# Mutational analysis of a minibinder against a DUF4286 domain-containing protein

An exposed β-strand poses a mixed chemical problem: its backbone needs hydrogen-bond partners, while its nonpolar side chains favor shelter from water. The target, a DUF4286 domain-containing protein from the Bacteroidota/Chlorobiota group, presents such a strand, flanked by polar and acidic residues.

Target sequence: MKIIYNVTVSIDHDVQAEWLTWMKVDHIPAVLATGCFLEAKLSKILAEESGGLAYSIQYLCQDADTLEMYQEKHAPELQNIHHAKYLGKYAAFRTILRVEEVFKK

The starting minibinder has 74 residues: QKSSSSFLAVSAYLDKDETDEEVAKYAARMLAVMRKQFGADAAVITFNNGEKLYITFEDGKYKVKFRGKEFELN

Folding the sequences together gives this model.
Amino acid sequence: MKIIYNVTVSIDHDVQAEWLTWMKVDHIPAVLATGCFLEAKLSKILAEESGGLAYSIQYLCQDADTLEMYQEKHAPELQNIHHAKYLGKYAAFRTILRVEEVFKK
Amino acid sequence: QKSSSSFLAVSAYLDKDETDEEVAKYAARMLAVMRKQFGADAAVITFNNGEKLYITFEDGKYKVKFRGKEFELN
Repeated sequence: MKIIYNVTVSIDHDVQAEWLTWMKVDHIPAVLATGCFLEAKLSKILAEESGGLAYSIQYLCQDADTLEMYQEKHAPELQNIHHAKYLGKYAAFRTILRVEEVFKK
Repeated sequence: QKSSSSFLAVSAYLDKDETDEEVAKYAARMLAVMRKQFGADAAVITFNNGEKLYITFEDGKYKVKFRGKEFELN
């Protein structure tokens, strides 16, 4: 069954535009270049006013074994790159979703 | 002691070089997002090294338990 590796990021307002560009041009492409994911969907989380802006990056993975390989072989380096660049200006957490069914209108 | 709260379980990156207070602030920011997205007032965060952090939002403040220490943040 396919897996969604969802990363939720809260990013400081004063770096959000730069971060978003870097995510689109550099970081998300680097994650995809590992070959572990079929696609990525970057979404702004629509919420009431608060500190920081929040985004979701949903990486679609073929199966749980492929995600485990990503976590072991690739995630530490890629997460460290993001952390080093935006230390003190972001927070991020991850949730793992199993795709039960896709419905289309 | 909180006995009726639902806890959201998530994972996150932990930088070895950050202080426990810096990690607690990072966790408060994560729970702030979880409160808005999911209505969750409590979370357990499992870091990439297997350590856990417990955080709640109570009385307008974030209460963090991590590595045997407690932090209270706005």

Every structure and outcome described here is a computational prediction, and none is a laboratory measurement. Initially, the binder's first strand meets the target backbone at R94, its first helix covers target F93, and the intervening loop lies against target Q79, N80 and H83. Mutations always refer to the binder, and each variant is built on and compared with the best design so far, the incumbent.

## 1. Y13T

Y13T appears detrimental to predicted binding. The loop tyrosine lies against target Q79, N80 and H83 and hydrogen-bonds to N80, whereas threonine reaches only H83. A new hydrogen bond from the backbone of binder D15 to target H83 apparently cannot compensate for the shorter side chain.

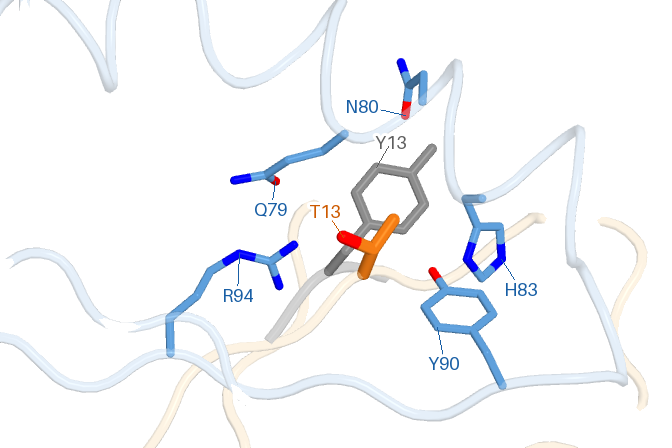
Y13T is shown near target Q79, N80 and H83, with the old side chain gray, the new one orange and target residues blue. Here and below, any dashes link polar atoms that lie close in one sampled model; the description keeps to bonds found in a majority of the models.

## 2. V10D+R29W+K36D+F38L

The predicted outcome of V10D+R29W+K36D+F38L is a large loss of binding, with no reliable placement of the binder. In the incumbent, V10 and F38 touch target F93, R29 pairs with target D12, and K36 only grazes the target. Burying a charge or removing the salt bridge could be costly, but the effects cannot be separated.

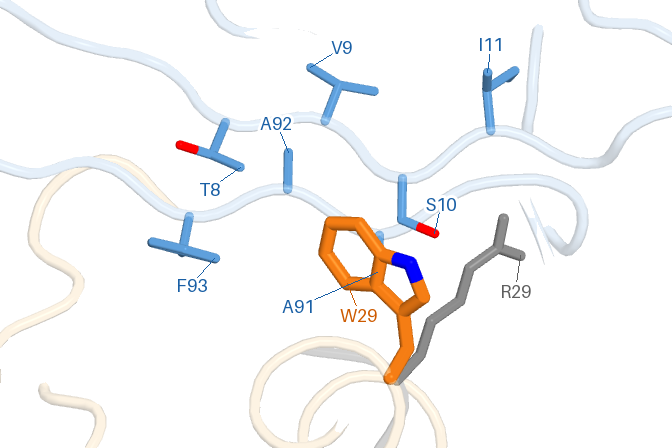
R29W is shown near target S10, A91 and F93, with the variant superimposed on the incumbent's pose.

## 3. R29H

In our computational screen, R29H is predicted to weaken binding severely, leaving the complex poorly defined. From the first helix, the arginine forms a salt bridge with target D12, hydrogen-bonds to target S10 and the K89 backbone, and rests against target Y90 and A91. Histidine, shorter and mostly neutral, probably cannot sustain this network.

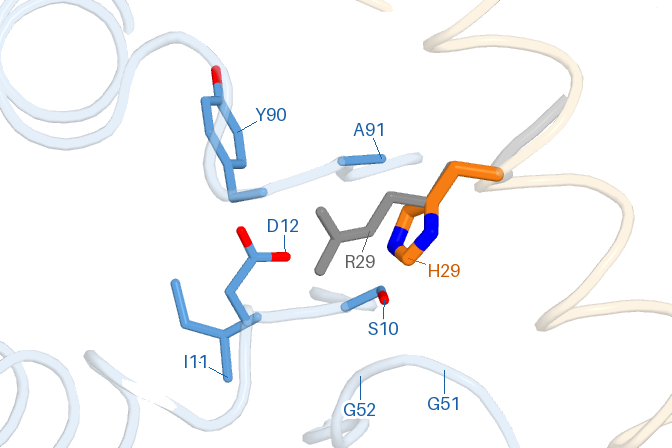
R29H is overlaid on the incumbent's pose beside target S10, D12, Y90 and A91.

## 4. Y26F

Y26F appears highly detrimental to modelled binding, and no dependable arrangement emerges. This helix tyrosine contacts target Y90 and A91 and hydrogen-bonds to the target backbone at A92. Phenylalanine keeps the ring without its hydroxyl, suggesting that a ring here may need a polar tip to suit the neighboring backbone.

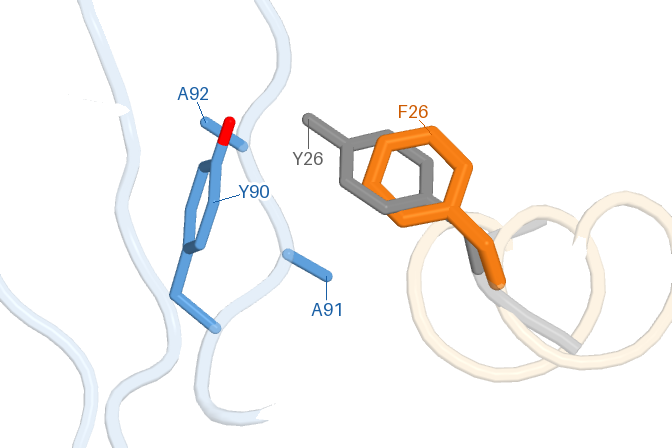
Y26F is shown beside target Y90, A91 and A92.

## 5. S11E

The computed outcome of S11E is no real change in binding, so serine stays. Both residues make the same backbone-to-backbone hydrogen bond with target R94, and glutamate gains no salt bridge. The bond from binder R29 to the target K89 backbone disappears, which suggests that it is dispensable.

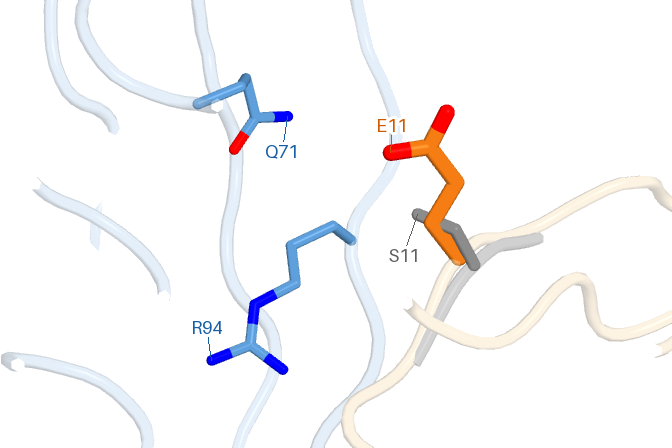
S11E is shown with target Q71 and R94.

## 6. F38W

F38W is predicted to leave binding essentially unchanged and is not adopted. Either aromatic side chain reaches from the first helix to target F93, so the larger indole seems to fit without finding anything further to engage.

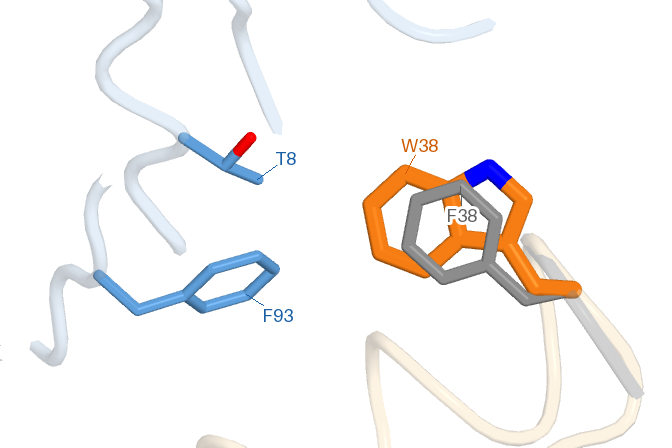
F38W is shown with target T8 and F93.

## 7. V10F

V10F appears strongly detrimental to predicted binding. Valine in the first strand sits against target F93, but with phenylalanine the binder cannot be placed with confidence. The space beside the target ring is probably too small for the added bulk.

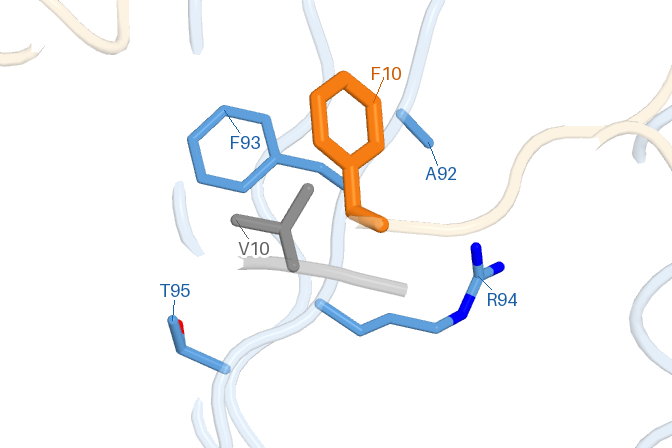
V10F is shown alongside target A92, F93, R94 and T95.

## 8. S11A

The expected outcome of S11A is a loss of binding. The backbone hydrogen bond to target R94 persists, so the contacts do not explain the result. Alanine's modest preference for strand geometry is one possible factor.

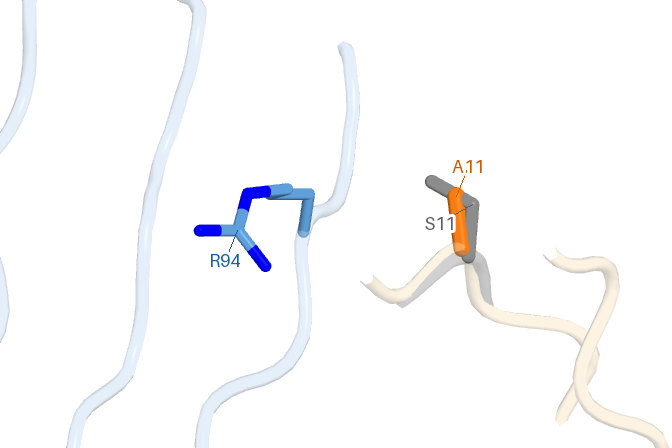
S11A is shown next to target R94.

## 9. E18D

In our screen, E18D is predicted to strengthen binding, and this variant becomes the incumbent. The loop glutamate rests against target L87, whereas aspartate hydrogen-bonds to target H83. Removing a methylene group plausibly positions the carboxylate beside a polar partner that suits it better than leucine does.

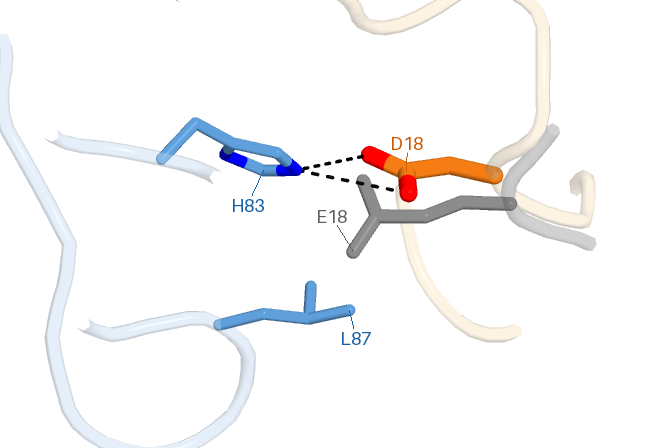
E18D is shown with target H83 and L87.

## 10. E22I+Y26S+K36E+K65E

E22I+Y26S+K36E+K65E appears beneficial to predicted binding, and all four mutations are carried forward. In the first helix, K36, which by now forms a salt bridge with target E49, gives way to a glutamate that touches target E48 and hydrogen-bonds to target S50. Binder positions 22, in the same helix, and 65, in the fourth strand, have no persistent target contact before or after.

Binder S26 only skims target Y90 and A91 and lacks tyrosine's bond to target A92. That bond is therefore not essential in this background, despite the result for Y26F. A small polar residue might leave the target backbone accessible to water where phenylalanine would not, but no single mutation can be credited with the gain.

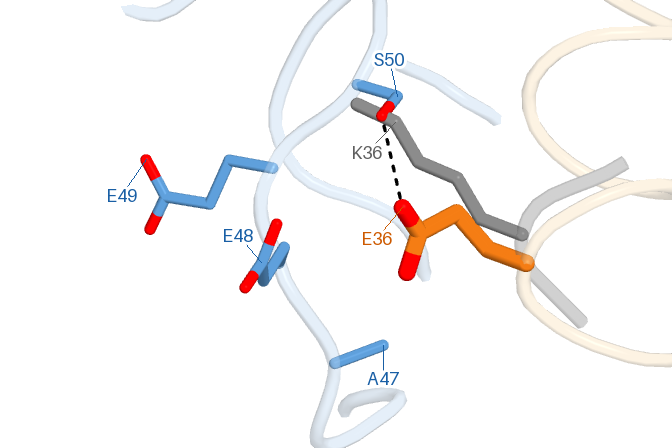
K36E is shown beside target A47, E48, E49 and S50.

## 11. S11P

The predicted outcome of S11P is a large loss of binding, without a credible docked arrangement. Serine pairs through its backbone with target R94. Proline has no amide hydrogen and constrains the chain, so it probably disrupts this strand pairing.

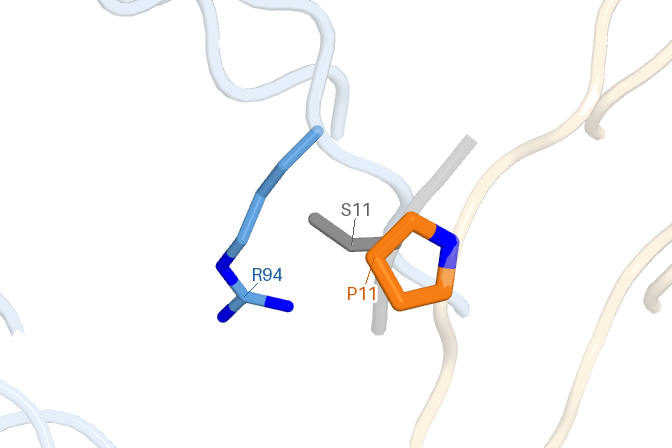
S11P is shown next to target R94.

## 12. M34I

M34I is predicted to strengthen binding and joins the incumbent. Both side chains project from the first helix onto target F93, so the gain involves no new partner for this residue. The branched, less flexible isoleucine may fit the ring more snugly or lose less freedom on binding.

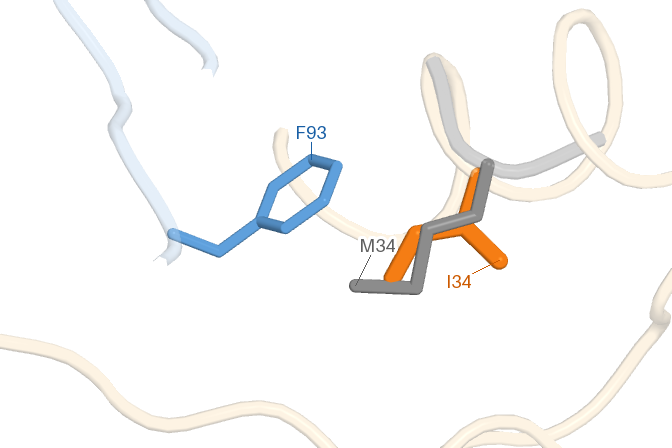
M34I is shown against target F93.

## 13. R29E

R29E appears severely detrimental to modelled binding, and the binder's position becomes uncertain. Arginine bonds to target S10 and D12, whereas glutamate would bring a negative charge toward that aspartate. Together with R29H, this suggests a need for arginine's reach and positive charge.

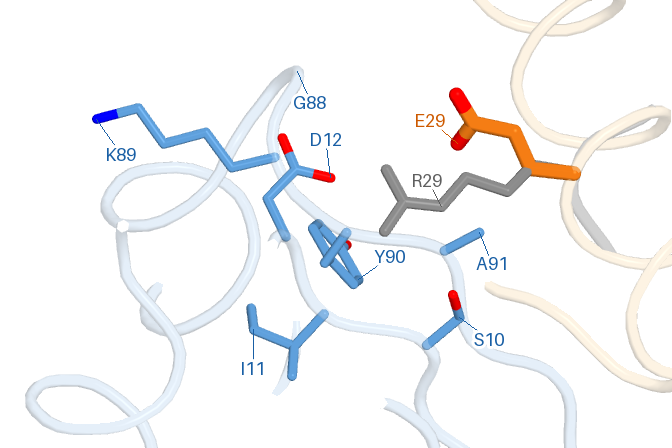
R29E is superimposed on the incumbent's pose near target S10, D12, Y90 and A91.

## 14. Y13F+I34F+E36L+F38L

The computed outcome of Y13F+I34F+E36L+F38L is a large loss of binding, with no well-defined complex. In the incumbent, Y13 hydrogen-bonds to target N80, while E36 now touches target A47 and bonds to the target E49 backbone. The variant removes these polar groups and reshapes the side chains at 34 and 38 that cover target F93. Any of these changes could contribute.

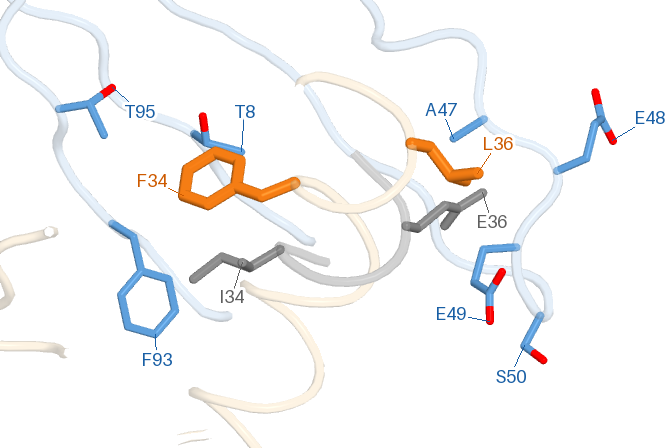
E36L and I34F are shown with target A47, E48, E49, S50 and F93.

## 15. I22M

In our screen, I22M is predicted to leave binding about the same, and isoleucine is retained. Methionine extends from the first helix to rest on target L87, which isoleucine only brushes. This added nonpolar contact seems to be worth little.

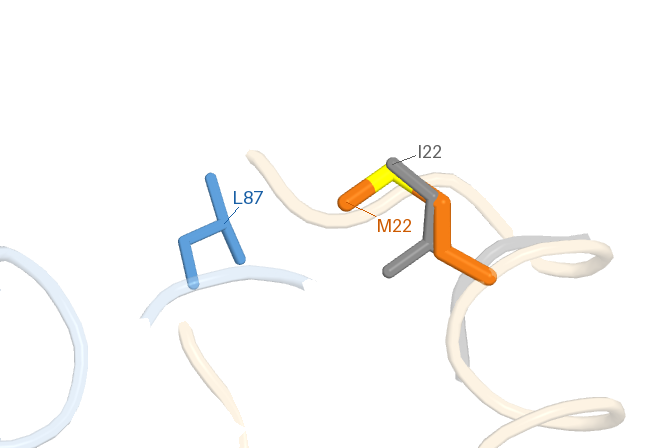
I22M is shown near target L87.

## 16. D18M+R29V+M30D+E36D

D18M+R29V+M30D+E36D appears highly detrimental to predicted binding and yields no trustworthy placement. It removes the side chains that bond to target H83, S10 and D12, shortens the one reaching target E49, and puts a charge where methionine covers target A92 and F93. Given the single mutations at binder position 29, losing arginine might suffice, although this variant does not isolate it.

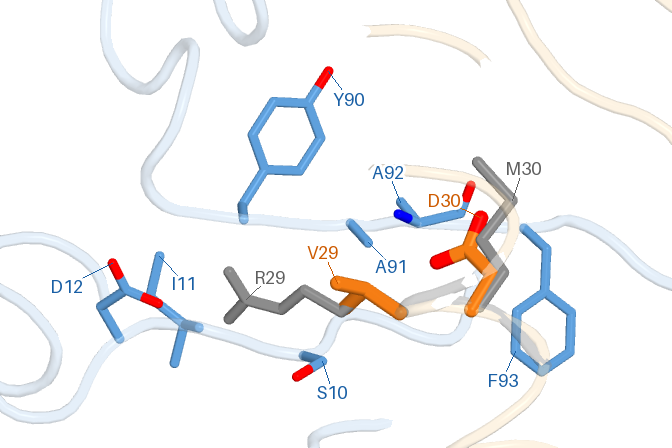
R29V and M30D are overlaid on the incumbent's pose beside target S10, D12, A92 and F93.

## 17. A12E

The expected outcome of A12E is a large loss of binding. Alanine in the first strand scarcely meets target A92 and R94, whereas glutamate contacts A92, hydrogen-bonds to its backbone and forms a salt bridge with R94. These seemingly favorable contacts do not explain the loss, though the cost of stripping water from a carboxylate may outweigh them.

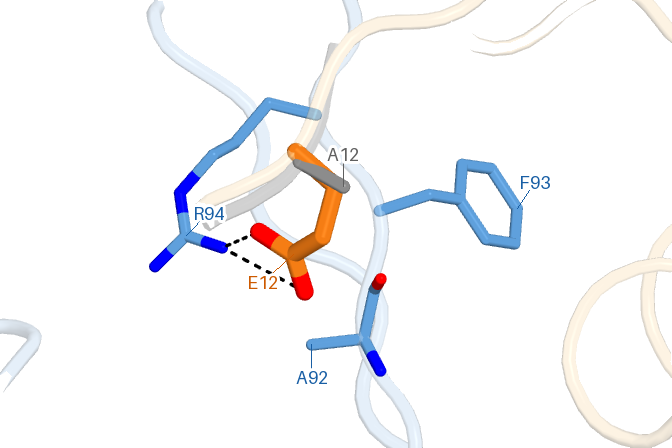
A12E is shown with target A92, F93 and R94.

## 18. Y13R

Y13R is predicted to weaken binding greatly. Arginine preserves the loop's contacts with target Q79, N80 and H83 and adds a hydrogen bond to H83, so contacts alone again give no explanation. Since threonine also fares worse, tyrosine's rigid, flat ring may be what suits this helical surface.

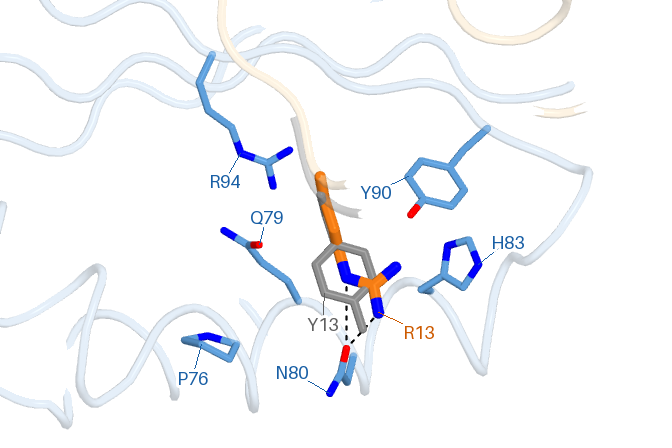
Y13R is shown beside target P76, Q79, N80 and H83.

## The final design and the preferences of the site

The best design overall carries E18D+E22I+Y26S+M34I+K36E+K65E. It is predicted to bind far better than the starting design, through a confidently modelled interface.

Final sequence: QKSSSSFLAVSAYLDKDDTDEIVAKSAARMLAVIREQFGADAAVITFNNGEKLYITFEDGKYKVEFRGKEFELN

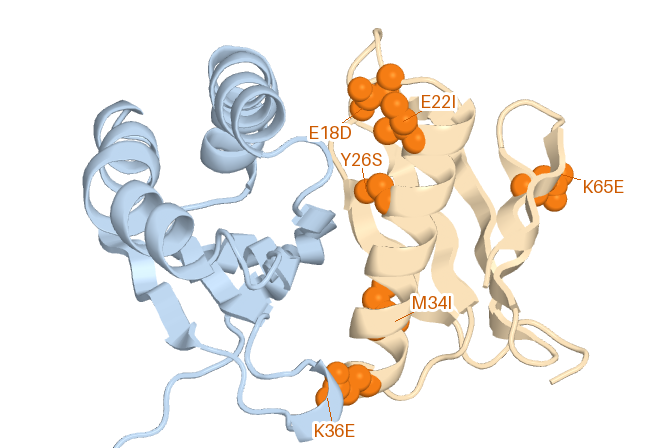
The final complex is shown with the target pale blue, the binder pale orange and the side chains that differ from the start as orange spheres.

The predictions favor a closely fitted nonpolar cluster around target F93, supplied by binder V10, M30, V33, I34 and F38, with binder Q37 resting on target I45. Shape matters within this cluster: position 10 prefers compact valine to phenylalanine, position 34 prefers isoleucine to methionine, and position 38 accepts phenylalanine or tryptophan.

Around this core, they favor specific polar partners. Binder position 29 calls for arginine to engage target S10 and D12, and position 11 for a residue that pairs with the target R94 backbone, where serine and glutamate serve comparably. In the binder loop, tyrosine at 13 and aspartate at 18 suit target N80 and H83, which binder D15 also contacts. Binder E36 reaches the target E49 backbone, although it is supported, like S26, only as part of a combination.

The changes to avoid, according to these predictions, are replacing binder R29 or Y13, placing proline or alanine at 11, introducing glutamate at 12, and putting phenylalanine at 10 or 26. Additional contacts do not reliably improve predicted binding, and the gains traceable to single mutations come from small adjustments of side-chain length and shape.